Scientist: The target is an Fe-S cluster protein from Candidatus Magasanikbacteria bacterium, possibly just one domain of it: MDDILYKEYILELHRNPLHKKVVPNAQMEAKEVNTSCGDEISVQIYSNTQGVIEDIGHQGQGCAISQAAVSLLTDFCLGKSVREVVNITDEEMVTMLGIHISYARKNCALLGLKALQHAITNTTI

The starting design is an 89-residue minibinder: GREEEEEELERRERRLRREYEFLKRFQRRLAREASEILIAAERFGSPEEYRRVRRAALDVFFEVRRAKFDVDFAVSEAERELRRLRRQQ

The two are predicted to dock like this:
């Protein structure tokens, strides 16, 4: 039996995403597109002089998995250092979702992580 | 010395892995039990009762999920530090 709470959890993140917003003073930003399905996600980060993420947000659109994943990712990253979060692995991102996803769906789950990593690496800190 | 530091970190990693496994099991049990309550609320309760139960279940689930992932991330950090210490030998 599939647990309905997991379904409600994903639906809740889709309907009321976490941190889906513009970050006014972002120093780090990147946009990623999944060319297979057309999903796109941008991530914006504001960090202080100590490298701590004080504000983080995402914009774009895509499937429920990609949107849920980037909501959870940005929520986790708030208050962490940029150096710590750049080390988040693909496996950790999938684990953060807390549901089983098929191999074919992994690219959806990782789109926001890719945008986050590129936002950080595109701007030397 | 360095052997003591490595042993302490190994103990910390093992402790964190046990905590992670506990939180993983707890989250799955919570999801299963909350799902049963949601089904009952949908079938026997008012729409308002369903919304209240759903909100409560999701709030707890988000907190447990966050705790589980915080521990998982700490395990990864401990693993990276162990690799660093072992390379220095």
């Amino acid at each position: 039996m599939d647990d309905i709470l997991y379904k409600e959890y994903i639906l809740e993140l889709h309907r009321n995403p976490l941190h889906k917003k513009v970050v006014p003073n972002a120093q780090m930003e990147a946009k990623e597109v999944n060319t297979s399905c057309g999903d796109e996600i941008s991530v914006q980060i504001y960090s202080n002089t100590q490298g701590v993420i004080e504000d983080i947000g995402h914009q774009g659109q895509g499937c429920a998995i990609s949107q849920a994943a980037v909501s959870l990712l940005t929520d986790f990253c708030l208050g962490k250092s940029v150096r710590e979060v750049v080390n988040i692995t693909d496996e950790e991102m999938v684990t953060m979702l807390g549901i089983h996803i098929s191999y074919a769906r992994k690219n959806c789950a990782l789109l926001g992580l890719k945008a986050l990593q590129h936002a950080i690496t595109n701007t030397t800190i | 010395g360095r052997e003591e530091e490595e042993e302490e970190l190994e103990r910390r990693e093992r402790r964190l892995r046990r905590e992670y496994e506990f939180l993983k099991r707890f989250q799955r049990r919570l999801a299963r039990e909350a799902s049963e309550i949601l089904i009952a609320a949908e079938r026997f309760g008012s729409p308002e009762e369903y919304r209240r139960v759903r909100r409560a279940a999701l709030d707890v689930f988000f907190e447990v999920r966050r705790a589980k992932f915080d521990v998982d991330f700490a395990v990864s950090e401990a693993e990276r530090e162990l690799r660093r210490l072992r390379r220095q030998q």

How does it sit?

Colleague: Its first helix rests against the target's Ile4, Leu5 and Tyr6. Its second runs along Glu8, Tyr9, Glu12 and Leu13 toward Asp75 and Phe76. All structures and binding outcomes here are computed predictions, not measurements.

Scientist: The binder's Phe61 packs against the target's Leu5, Tyr6 and Tyr9. True or false: F61D would boost predicted affinity.

Colleague: False; it goes down. Asp61 touches only Leu5, and the binder's Arg65 loses its hydrogen bond to Tyr9. A small charged group probably suits this hydrophobic patch poorly.

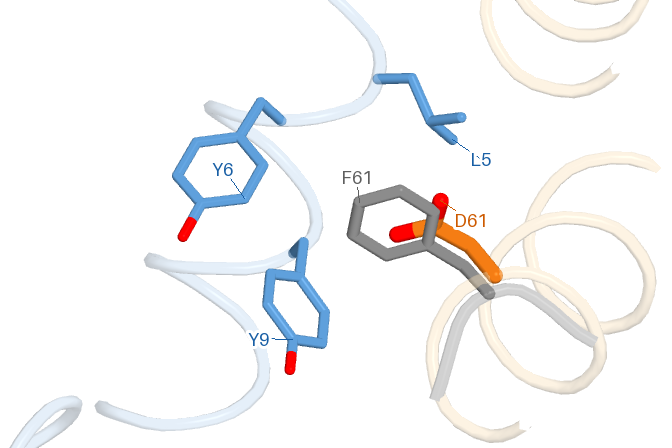
F61D beside the target's Leu5, Tyr6 and Tyr9, with the old side chain gray, the new one orange and target residues blue. Throughout, dashed lines are the polar contacts of just the one model drawn; the discussion ignores those that don't recur across predictions.

Scientist: The binder's Ile39 rests on the target's Ile4. Assess whether I39M damages predicted binding.

Colleague: It doesn't; binding is about level. Met39 only grazes Ile4, suggesting that this contact contributes little.

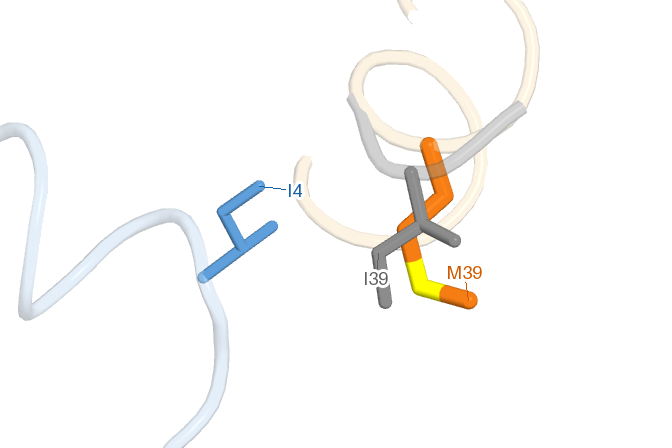
I39M beside the target's Ile4.

Scientist: The binder's Gln27 brushes the target's Tyr6 and Gly98. Does Q27I represent a predicted improvement?

Colleague: No, a regression. Ile27 makes no lasting contact, and the binder's Leu38 and Arg65 lose their Leu5 packing and Tyr9 hydrogen bond, respectively. Glutamine's polar reach may matter here.

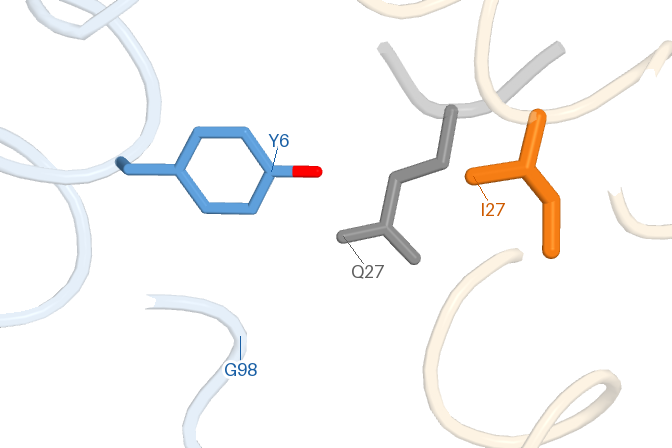
Q27I with the target's Tyr6 and Gly98.

Scientist: The binder's Phe73 lies against the target's Phe76 and Glu84. True or false: F73V would raise modelled affinity.

Colleague: True, it goes up, making this the running best. Valine has no stable contact itself, but the binder's Gln27 gains a hydrogen bond to the target's Gly98 backbone, Arg54 packs against Glu8, and Phe61 reaches Ile99. Removing the ring may let the helices settle differently.

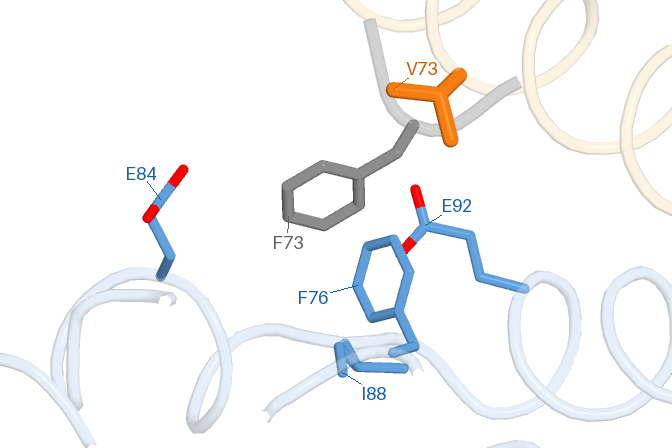
F73V with the target's Phe76, Glu84, Ile88 and Glu92.

Scientist: With Val73 in place, the binder's Glu77 has no lasting target contact. Is E77M expected to damage binding?

Colleague: It is; binding suffers. Met77 meets the target's Glu84, but the contacts just gained by the binder's Gln27, Arg54 and Phe61 disappear. A shifted pose may cost more than the new contact supplies.

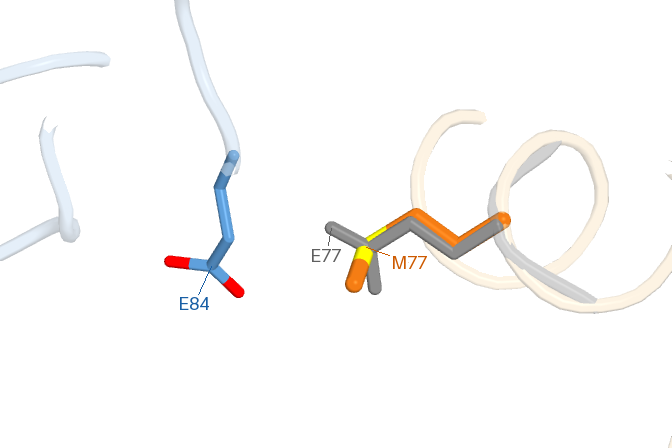
E77M near the target's Glu84, with the old binder overlaid on the new pose.

Scientist: The binder's Arg65 contacts the target's Tyr9, Leu72 and Gly98 and hydrogen-bonds to the Met96 backbone. Does R65H improve predicted binding?

Colleague: No, it weakens it. Histidine keeps the backbone bond and packs against Met96, but loses the other partners. It is probably too short to span them.

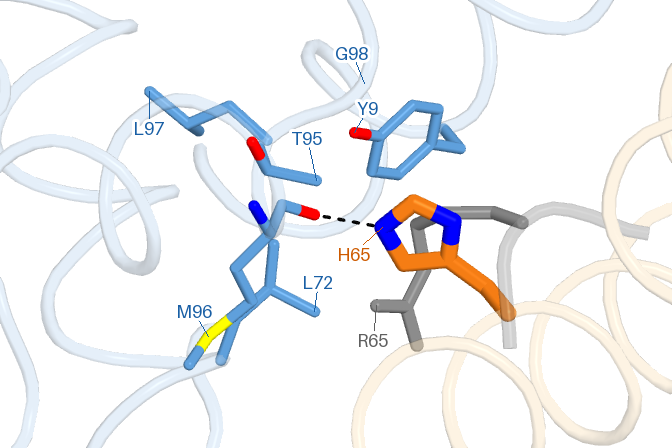
R65H among the target's Tyr9, Leu72, Met96 and Gly98.

Scientist: The binder's Ser35 touches the target's Asp3 and Ile4 and hydrogen-bonds to the backbone of Ile4 and Leu5. True or false: S35N would boost predicted affinity.

Colleague: False; it drops sharply. Asparagine keeps the backbone bonds and adds a bond to Asp3, while the binder's Leu58 loses Leu5. The contacts hardly explain so large a drop, though the bigger side chain may crowd a close approach.

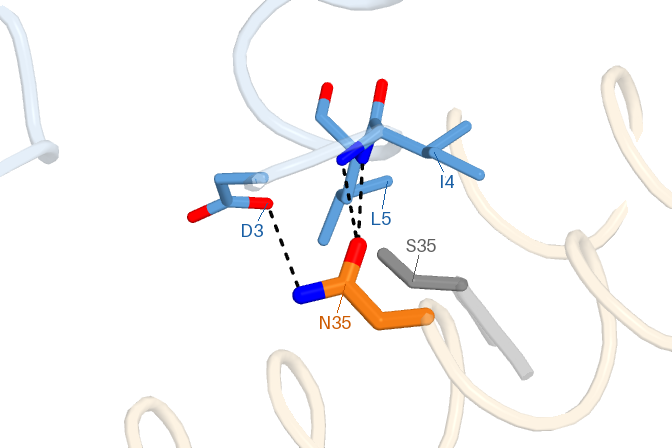
S35N beside the target's Asp3, Ile4 and Leu5.

Scientist: In the running best, the binder's Gln27 bonds to the target's Gly98 backbone. Assess whether Q27S damages modelled binding.

Colleague: It does, badly. Serine only skims Tyr6, and the binder's Tyr50 and Arg54 lose a hydrogen bond and packing with Glu8. Like isoleucine, serine may lack the necessary polar reach.

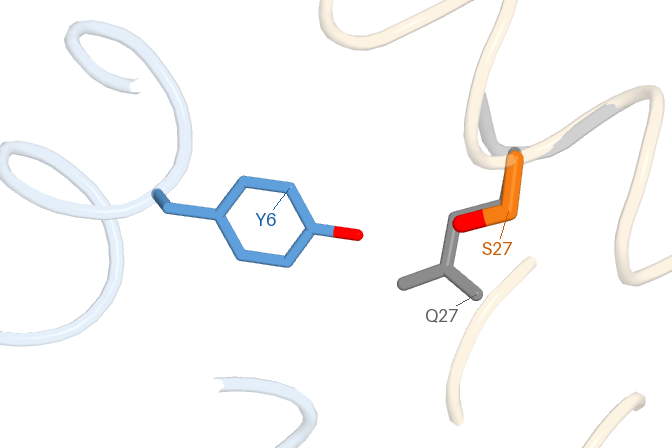
Q27S near the target's Tyr6, with the old binder overlaid on the new pose.

Scientist: The binder's Ala34 lightly touches the target's Leu5. Is A34G a predicted improvement?

Colleague: No, a regression. Glycine still grazes Leu5, but the same Glu8 contacts go. Glycine tends to loosen helices, which could be the cause.

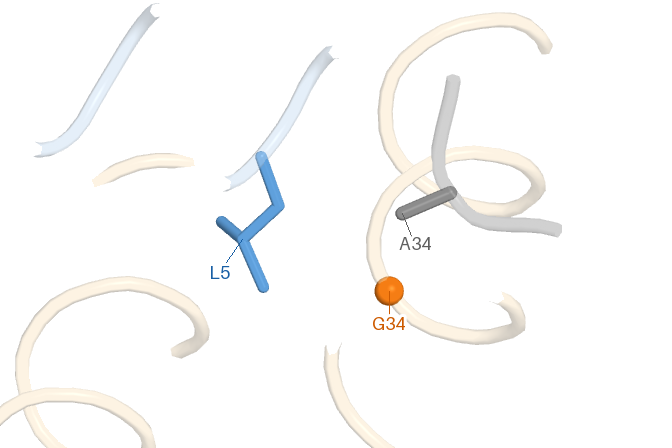
A34G beside the target's Leu5.

Scientist: The binder's Arg55 forms a salt bridge with the target's Glu12. True or false: R55W would increase computed affinity.

Colleague: False; it falls steeply. Tryptophan leans against Glu12 but cannot pair with its charge, which likely explains the loss. The binder's Leu58 also slips off Leu5.

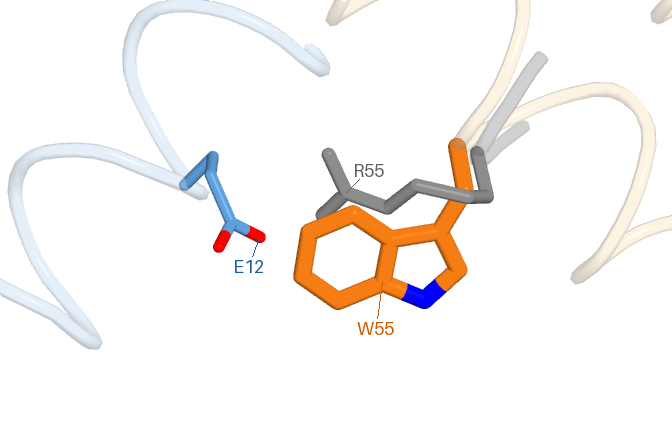
R55W beside the target's Glu12.

Scientist: Does R55Y, replacing that same salt-bridging arginine, damage predicted binding?

Colleague: It does, severely. Tyrosine scarcely reaches the target's Glu12, and the binder's Leu58 again loses Leu5. Both aromatic results suggest a need for positive charge here.

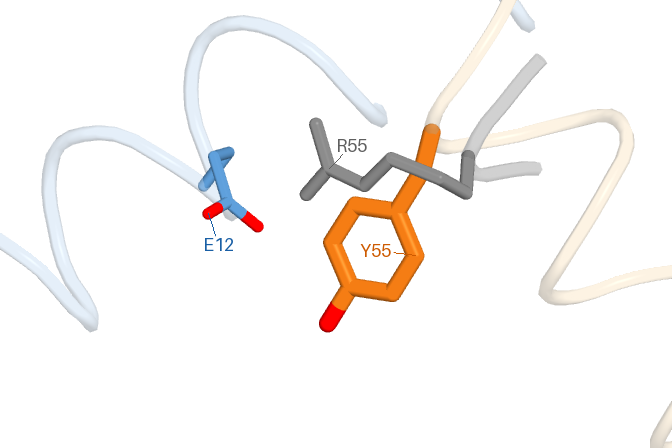
R55Y beside the target's Glu12.

Scientist: The binder's Phe69 packs against the target's Phe76, Thr95 and Met96. Does F69N represent an improvement in modelled binding?

Colleague: Yes, an improvement, and it joins F73V in the running best. Asn69 hydrogen-bonds to the target's Asp75, while the binder's Arg65 and Asp72 form salt bridges with Asp75 and Lys80, respectively. This polar network seems to outweigh the lost ring packing and the lost contacts with Met96, Gly98 and Ile99.

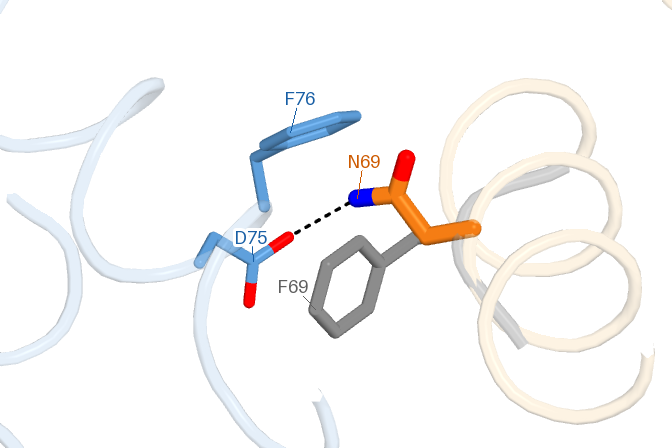
F69N with the target's Asp75 and Phe76, the old binder overlaid on the new pose.

Scientist: The binder's Arg66 now has no stable target contact. True or false: R66K would boost predicted affinity.

Colleague: False; it stays about level. Lysine keeps the charge and likewise finds no partner, so little difference is plausible.

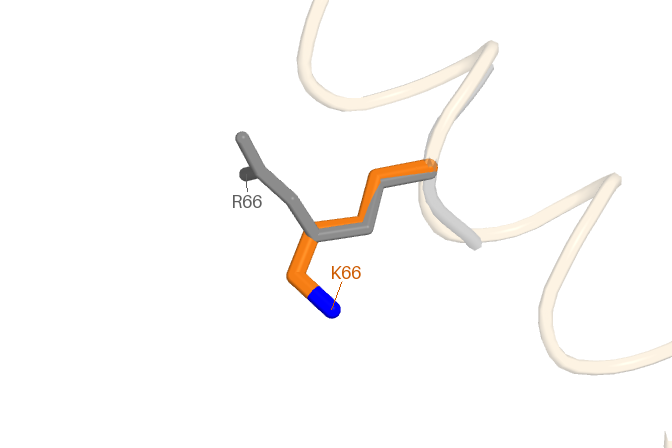
R66K, with no target residue near enough to draw.

Scientist: The binder's Leu58 nestles among the target's Leu5, Glu8, Tyr9 and Glu12. Assess whether L58F damages predicted binding.

Colleague: It does; binding suffers. Phenylalanine keeps those partners, but the binder's Arg54 loses its Glu12 salt bridge and Phe62 comes off Tyr9 and Glu12. The ring may prop its neighbours away.

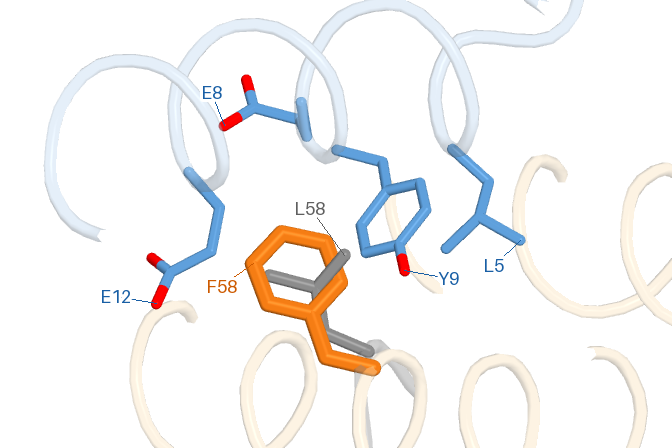
L58F among the target's Leu5, Glu8, Tyr9 and Glu12.

Scientist: The binder's Asp70 makes no lasting target contact. Is D70E an improvement in the predictions?

Colleague: No; binding is neither clearly better nor worse. Glutamate keeps the charge and also stays clear of the target. The binder's Arg65 loses its Tyr9 packing, apparently at little cost.

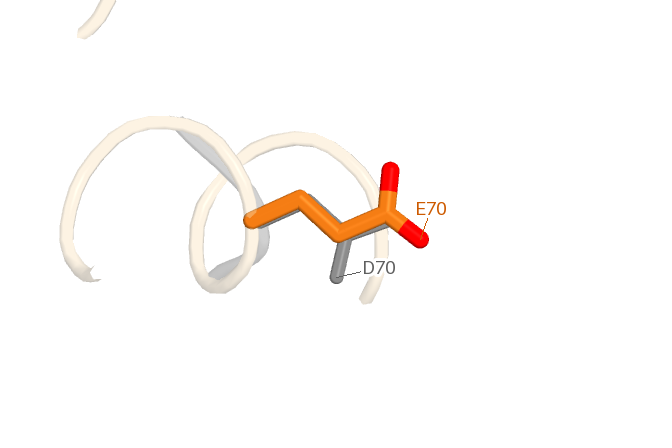
D70E, with no target residue near enough to draw.

Scientist: The binder's Glu77 still lacks a stable target contact. True or false: E77M would boost predicted affinity now that Asn69 is present.

Colleague: False; it goes down again. This time methionine finds no partner, and the contacts don't explain the loss. Glutamate may help the binder's own helix in both backgrounds.

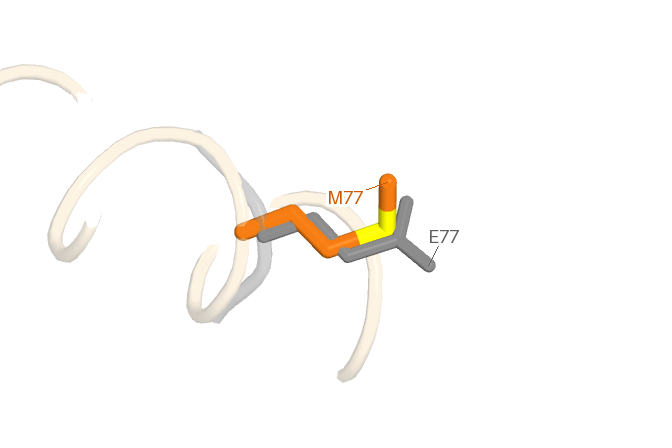
E77M, with no target residue near enough to draw.

Scientist: Which design comes out best overall?

Colleague: The one carrying F73V and F69N, with a confidently modelled interface and far better predicted binding than the start: GREEEEEELERRERRLRREYEFLKRFQRRLAREASEILIAAERFGSPEEYRRVRRAALDVFFEVRRAKNDVDVAVSEAERELRRLRRQQ

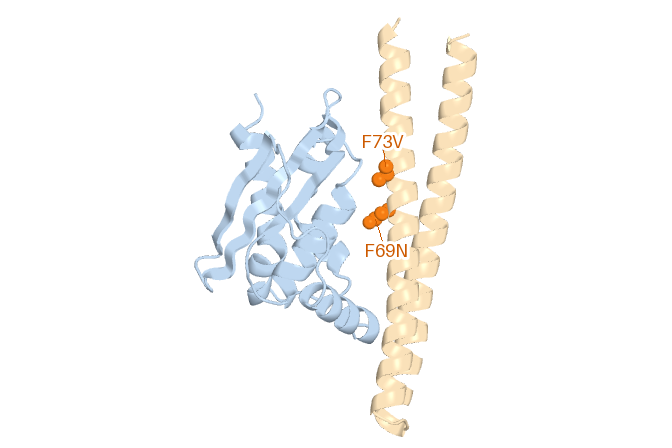
The final complex, with the target pale blue, the binder pale orange and the changed side chains, Asn69 and Val73, as orange spheres.

Scientist: So what does this target want from a binder?

Colleague: The predictions favor a hydrophobic core over the target's Leu5, Tyr6, Tyr9 and Leu13, supplied by the binder's Leu58, Phe61 and Phe62. Beside it, they favor small Ala34 and Ser35, the serine bonding to the target's backbone, and glutamine at 27, although its contact does not persist.

Around the core, they favor complementary polar groups: the binder's Arg54 and Arg55 at the target's Glu8 and Glu12, Arg65 and Asn69 at Asp75, and Asp72 at Lys80. Positions 69 and 73 do better with asparagine and valine than with phenylalanine, while 39, 66 and 70 tolerate the conservative changes tried.

They disfavor aspartate at 61, extra bulk at 35 or 58, glycine at 34, aromatics at 55, histidine at 65 and methionine at 77.